# Shaping a nanobody around a leucine on a target helix

A leucine projected from a helix of the target, a cytoplasmic protein from Thermotogae, offering a hydrophobic foothold among several polar and charged neighbours. A 125-residue nanobody (VHH) was modelled against this site. Every structure and every effect on binding described here came from computation, and none was measured.

Target sequence: MERVIVTIEASMEGTVDNFLLMRHRDVEYLKEALVTDDFERMMEIVKNLNNEGRCCGFDFIASIGTKLFAAASEKNKLAAEICVDLFSWYMTRIRTEVFGE

Starting nanobody: QVQLVETGGGLVQTGGSLRLSCKASGRTSSIVTVGWFRQAPGKERDFVAKIIPLLERKTYADSVKGRFTISRDNASNMVYLLMNNLKPEDTAVYYCAATVGNFPRGTRPSEYDYWGQGTQVTVSS

The predicted pose of the binder on its target:
Amino acid sequence: MERVIVTIEASMEGTVDNFLLMRHRDVEYLKEALVTDDFERMMEIVKNLNNEGRCCGFDFIASIGTKLFAAASEKNKLAAEICVDLFSWYMTRIRTEVFGE
Amino acid sequence: QVQLVETGGGLVQTGGSLRLSCKASGRTSSIVTVGWFRQAPGKERDFVAKIIPLLERKTYADSVKGRFTISRDNASNMVYLLMNNLKPEDTAVYYCAATVGNFPRGTRPSEYDYWGQGTQVTVSS
Repeated sequence: MERVIVTIEASMEGTVDNFLLMRHRDVEYLKEALVTDDFERMMEIVKNLNNEGRCCGFDFIASIGTKLFAAASEKNKLAAEICVDLFSWYMTRIRTEVFGE
Repeated sequence: QVQLVETGGGLVQTGGSLRLSCKASGRTSSIVTVGWFRQAPGKERDFVAKIIPLLERKTYADSVKGRFTISRDNASNMVYLLMNNLKPEDTAVYYCAATVGNFPRGTRPSEYDYWGQGTQVTVSS
């Protein structure tokens, strides 16, 4: 399996691990929201993801958050499904490595 | 709601290798961290290694770095501890432990919610 490798500073390890674990839960909740057409819940889940992704060094996740929020606000299910699929795919590929360890 | 069973312990010569296995069953989707601990007679239960499976984040006690490797088999809900270059001071009962919830846990036994029964590892000189 090809991985997306992100190198992080040792001091950031806990913050990044917490961030990524929350994103794994977000993907699961987004999949549930897609099944029930709960666009309001999708927006709530990702409303801060752009800022949080950029602050933690995950620009791709931030971009997904922006696009998914827009799709959900328009009740565009096809666009939302594409965004959730991409988010899910990306989360299965991320591997973080602590610099100097 | 989570059950853990260790296997793979036994008697081995100094310099030898063993692989311990931890099989999780029950509500395994709630597991956030899996850890290995060991307890020698008369001592406290000490941290050996942990993995956060979703992140593949691995952490080792200084005393085992470079000799022990923790890994996970996604398909079987198995966590392994490969122990190479074993020494008499590695002799202990080895325990598999797991945490559930939203956040990973550290290296203290009190932070772990579920425990296996333990498997004896004896390293002879």

Residues are numbered sequentially along each chain, not by an antibody scheme. The leucine was target Leu21, and at the start it was covered by binder Ile52, Leu54 and Leu55 from the CDR2 loop and Pro104 from CDR3. Nearby, binder Arg57 formed salt bridges with target Glu13 and Asp17, binder Glu56 paired with target Arg3, and binder Asn102 hydrogen-bonded to target Arg25. Each variant was made from, and compared with, the best design so far, called the template.

## 1. L54P+L55T

L54P+L55T sharply reduced predicted binding. These CDR2 leucines had together covered target Asp17, Leu20, Leu21 and His24, and the variant could not be placed reliably. Proline restricts the backbone and threonine is small and polar, so either could have spoiled the fit against the helix.

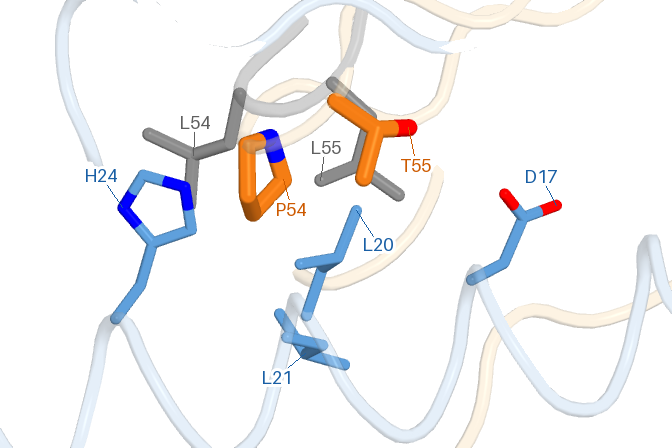
L54P+L55T beside target Asp17, Leu20, Leu21 and His24, with old side chains gray, new ones orange and target residues blue. Dashes in these pictures mark polar contacts in a single prediction; some don't hold up in repeat predictions, and the text doesn't count them.

## 2. P104D

With P104D in CDR3, computed binding went up, and this variant became the template. The proline had rested on target Leu21, whereas the aspartate made a backbone hydrogen bond with target Asn18. Binder Val32 in CDR1 also came into contact with Leu21. Removing the proline ring may have let the loops settle differently, and the new charge had no evident partner.

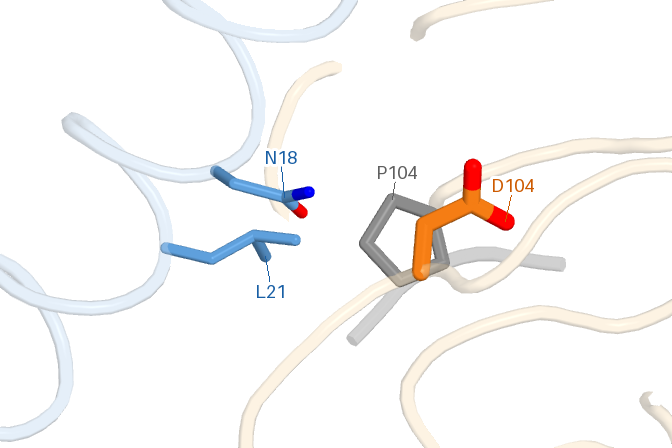
P104D with target Asn18 and Leu21.

## 3. I52Y+D104V

I52Y+D104V was predicted to impair binding severely. Binder Ile52 had touched target Leu21, and binder Asp104 had bonded to target Asn18. No dependable complex emerged, so crowding by the tyrosine ring could not be separated from an effect of valine on CDR3.

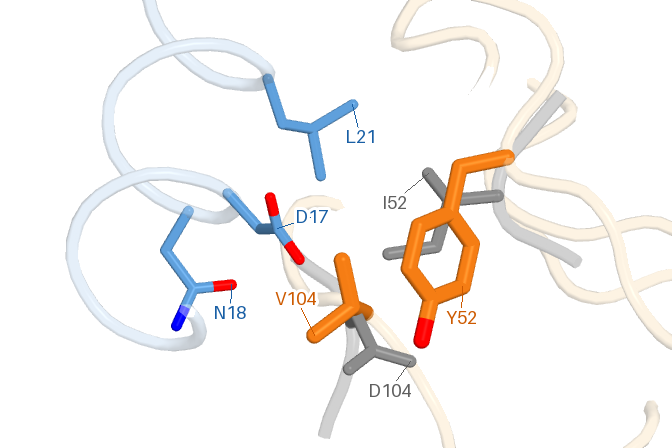
I52Y+D104V near target Asp17, Asn18 and Leu21.

## 4. F103Y+D104I

The CDR3 variant F103Y+D104I was predicted to bind far more weakly. In the template, binder Phe103 lay against target Asn18 and Met22, next to the bond made by binder Asp104. An added hydroxyl or a branched neighbour might have disturbed this arrangement, but the variant's position was too uncertain to tell.

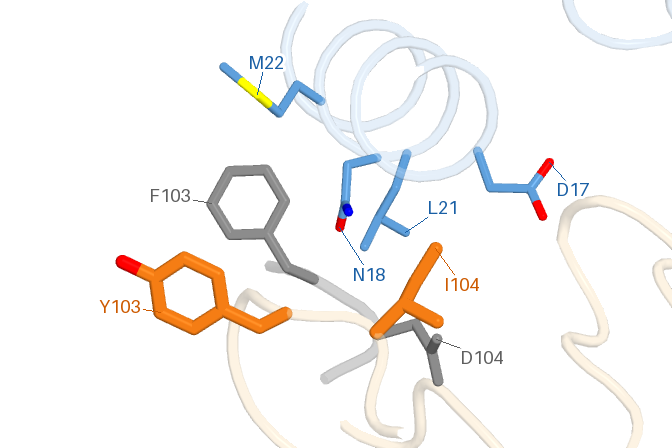
F103Y+D104I with target Asp17, Asn18, Leu21 and Met22.

## 5. L54W+E56R

Computed binding fell steeply with L54W+E56R, and no convincing binding mode remained. Binder Glu56 had formed salt bridges with target Arg3 and Arg95, which an arginine would probably repel. Tryptophan may also have been too bulky where binder Leu54 met target Leu21 and His24.

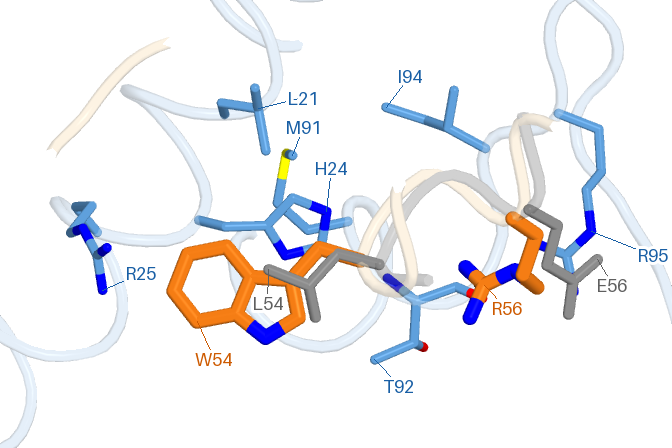
L54W+E56R among target Leu21, His24, Arg25, Met91, Thr92, Ile94 and Arg95.

## 6. R57Q+F103Q

Predicted binding was greatly reduced by R57Q+F103Q, which left the docking unresolved. Binder Arg57 had paired with target Glu13 and Asp17 and hydrogen-bonded to target Thr96, including its backbone. Neutral glutamine cannot make salt bridges, nor would it reproduce the broad ring that binder Phe103 laid on target Asn18 and Met22.

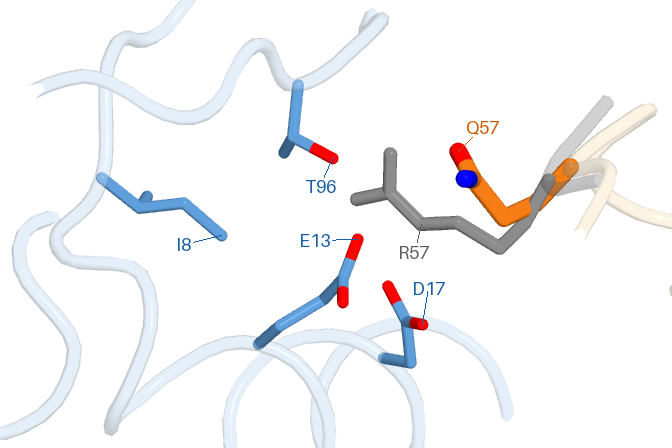
R57Q, laid onto the template's pose, with target Ile8, Glu13, Asp17 and Thr96.

## 7. V32A+R57Y

V32A+R57Y lowered computed binding by a large margin and gave no trustworthy complex. Alanine shortened the CDR1 side chain that had reached target Leu21, while tyrosine removed the positive charge facing target Glu13 and Asp17. Either loss could have been responsible.

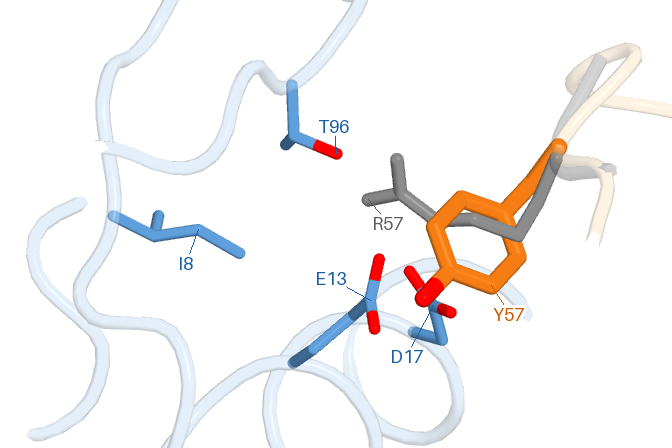
R57Y, superimposed on the template's pose, with target Ile8, Glu13, Asp17 and Thr96.

## 8. L55Y+F103L

For L55Y+F103L, much weaker binding was predicted, with no settled orientation. Tyrosine may have overfilled the space that binder Leu55 occupied against target Asp17, Leu20 and Leu21. At binder position 103, leucine offered less surface than phenylalanine to target Asn18 and Met22.

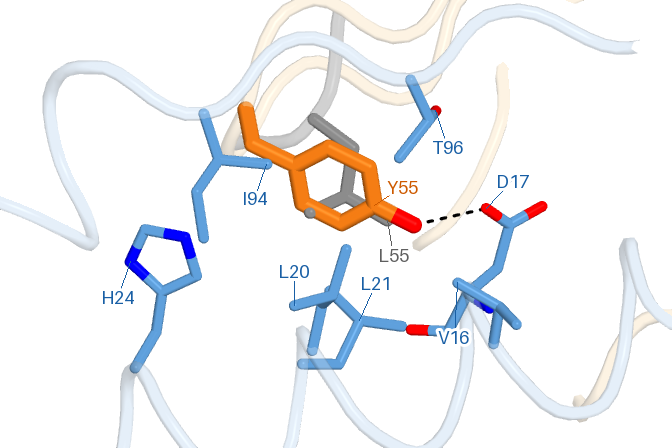
L55Y with target Val16, Asp17, Leu20, Leu21, His24, Ile94 and Thr96.

## 9. E56D+F103G

E56D+F103G was predicted to impair binding heavily, and its placement was uncertain. Aspartate kept the charge that had faced target Arg3 and Arg95 but had less reach. Glycine removed the ring from target Asn18 and Met22 and may have loosened CDR3.

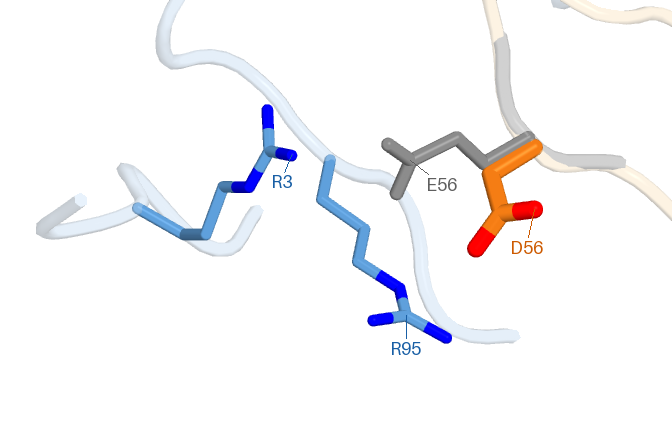
E56D beside target Arg3 and Arg95.

## 10. L54E+D104E

With L54E+D104E, computed binding went down sharply. Binder Glu54 kept contact with target His24 and gained a salt bridge to Arg25, but it left Leu21 and sat near the negative charge of target Glu28. Binder Glu104 retained the backbone bond to target Asn18, while binder Glu56 lost hold of target Arg95. The new salt bridge apparently did not pay for the repulsion and lost contacts.

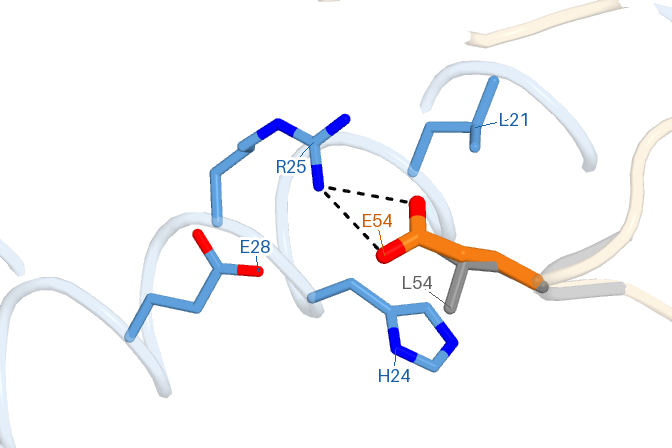
L54E with target Leu21, His24, Arg25 and Glu28.

## 11. L54I+D104Y

L54I+D104Y left predicted binding essentially unchanged, so the template was kept. Binder Ile54 touched target His24 but not Leu21, and binder Tyr104 only grazed target Gly14 and Asn18. Binder Phe103 traded its packing for a backbone hydrogen bond to Asn18. Meanwhile binder Ile52 reached target Asp17, and binder Thr59 bonded to target Glu13. Gains and losses seem to have balanced, a reminder that a neutral outcome can hide a rearranged interface.

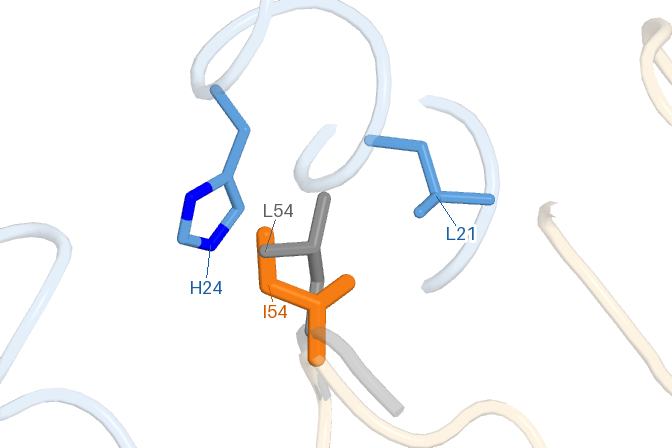
L54I beside target Leu21 and His24.

## 12. K58T+D104P

K58T+D104P reduced predicted binding. Neither side chain at binder position 58 had a lasting target contact. The restored proline returned to target Leu21, but the bond to target Asn18 and the contact made by binder Val32 disappeared. This mirrored variant 2, making proline the likelier cause.

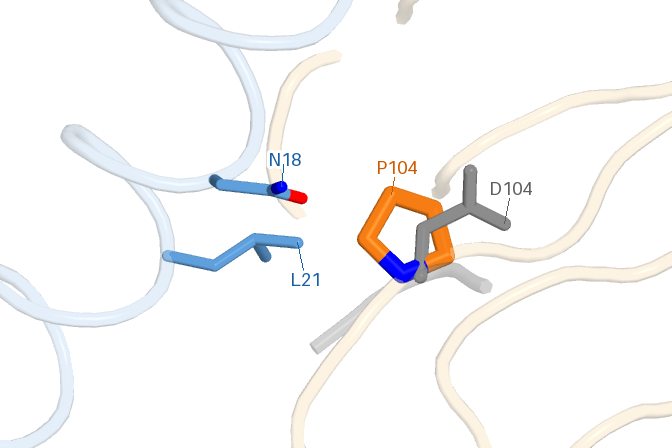
D104P with target Asn18 and Leu21.

## 13. L54N

The single replacement L54N was predicted to weaken binding. Asparagine stayed against target His24 and made a backbone hydrogen bond there, but gave up Leu21. Binder Arg57 also lost its packing against target Asp17, and binder Asp104 its bond to target Asn18. Since isoleucine had also left Leu21 in variant 11 without a net cost, polarity or these wider shifts may have mattered more than that contact alone.

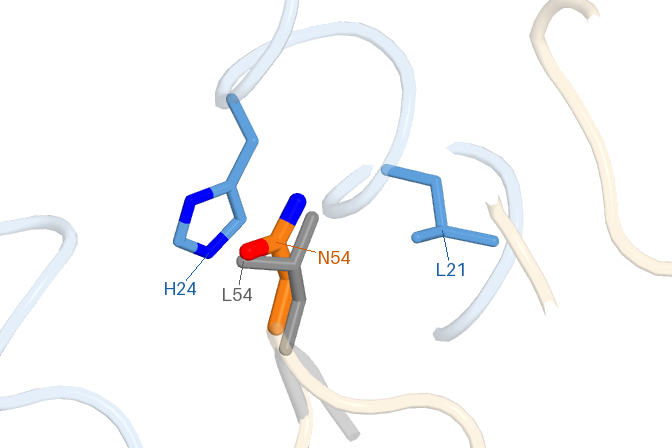
L54N beside target Leu21 and His24.

## 14. E56W+T59R

E56W+T59R improved predicted binding, and both replacements entered the template. Binder Trp56 gave up the salt bridges to target Arg3 and Arg95 but still lay against Arg95, as aromatic rings often do with arginine. Binder Thr59 had lacked a steady partner, whereas the longer Arg59 formed salt bridges with target Glu13 and Glu101. Both changes made chemical sense, but neither was tried alone.

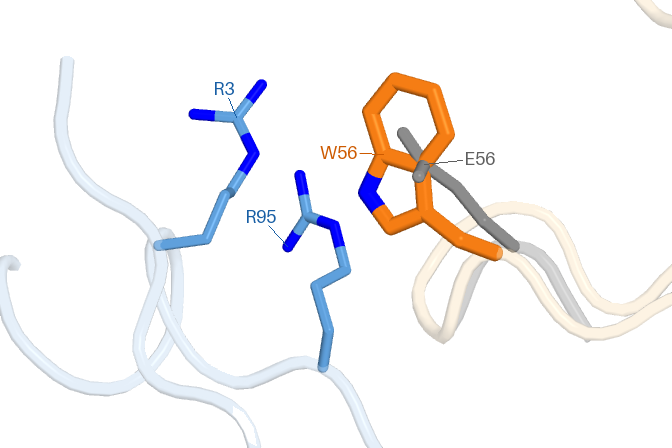
E56W with target Arg3 and Arg95.

## 15. V32S+L54I

Computed binding dropped greatly with V32S+L54I. Binder Ser32 scarcely reached target Leu21, binder Ile54 kept only target His24, and binder Phe103 lost target Met22. L54I had been tolerated in another setting in variant 11, so the cause may have been the serine or the combined uncovering of Leu21.

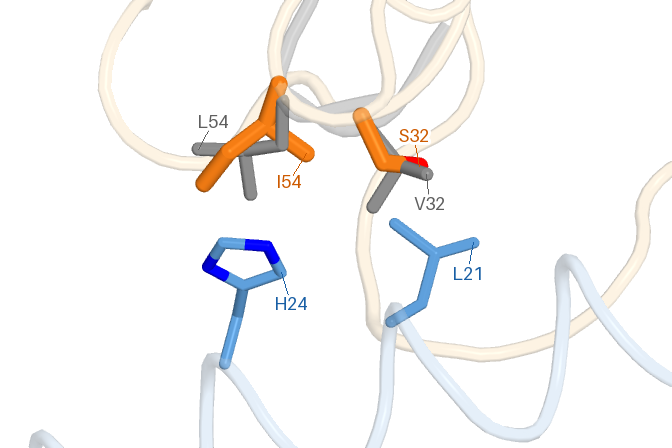
V32S+L54I near target Leu21 and His24.

## 16. L55I+K58I

The variant L55I+K58I was predicted to bind more tightly and became the template. Binder Ile55 met target Asp17, Leu20 and Leu21 just as leucine had, and binder position 58 still made no persistent contact. The gains appeared next door, where binder Leu54 added a backbone hydrogen bond with target His24 and binder Trp56 reached target Thr92. One or both isoleucines may have adjusted how CDR2 sat.

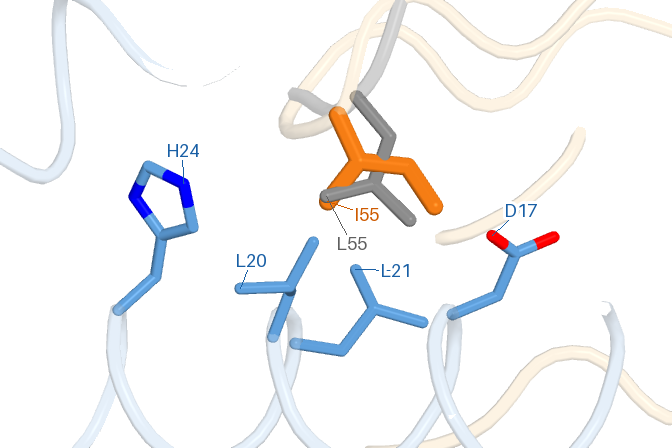
L55I with target Asp17, Leu20, Leu21 and His24.

## 17. V32Y

V32Y alone severely reduced predicted binding. Binder Val32 had fitted against target Leu21, and with tyrosine no reliable complex was found. The large ring probably lacked room at this part of the interface.

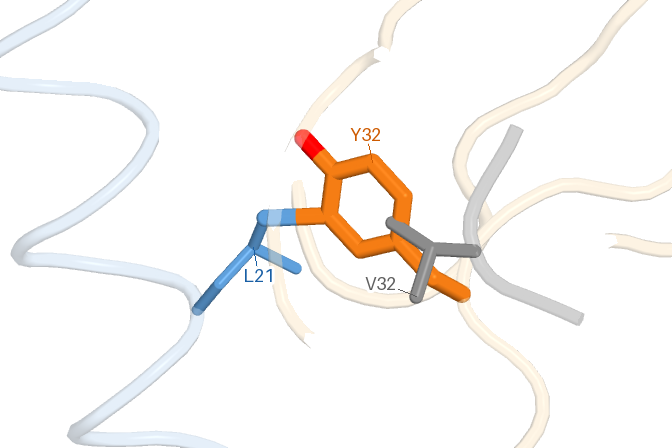
V32Y beside target Leu21.

## 18. I52T

After I52T, computed binding went down steeply. Threonine still touched target Leu21, but CDR3 rearranged. Binder Asn102 lost its hydrogen bond to target Arg25, and binder Phe103 shifted its packing from target Asn18 and Met22 to Leu21 while gaining a backbone bond to Asn18. The larger, nonpolar isoleucine may therefore have helped to support the neighbouring loop.

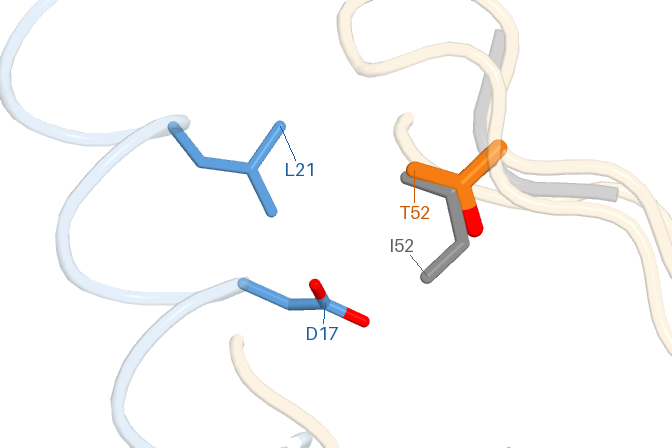
I52T with target Asp17 and Leu21.

## The final design and what the target wants

The best design was variant 16, which carried L55I+E56W+K58I+T59R+P104D. Its predicted binding was much stronger than that of the starting nanobody, and its interface was modelled with confidence.

Final nanobody: QVQLVETGGGLVQTGGSLRLSCKASGRTSSIVTVGWFRQAPGKERDFVAKIIPLIWRIRYADSVKGRFTISRDNASNMVYLLMNNLKPEDTAVYYCAATVGNFDRGTRPSEYDYWGQGTQVTVSS

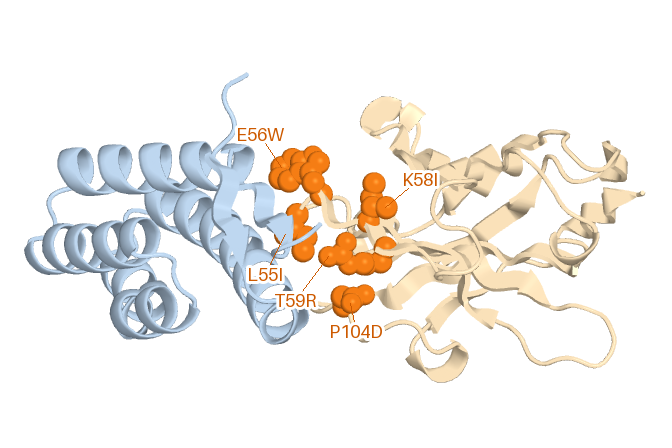
The whole final complex, with the target pale blue, the binder pale orange and side chains that differ from the start as orange spheres.

The predictions favored medium-sized aliphatic side chains around target Leu21, supplied by binder Val32, Ile52, Leu54 and Ile55. Single replacements argued against tyrosine at binder position 32, threonine at 52 and asparagine at 54. Paired replacements pointed the same way, though less directly: avoid bulky rings and polar or charged groups in this cluster.

Beside it, the predictions favored positive charge, with binder Arg57 engaging target Asp17 and Thr96, and binder Arg59 pairing with target Glu13 and Glu101. Binder Trp56, introduced together with Arg59, provided a broad surface against target Thr92 and Arg95.

In CDR3, the favored arrangement had binder Gly101 and Asn102 hydrogen-bonded to target Arg25, binder Phe103 against target Asn18 and Met22, and aspartate rather than proline at binder position 104, with its backbone bond to Asn18. Every variant that replaced binder Arg57 or Phe103 was predicted to bind far more weakly. Each also carried a second replacement, so their individual importance remained an inference, but the predictions favored keeping both.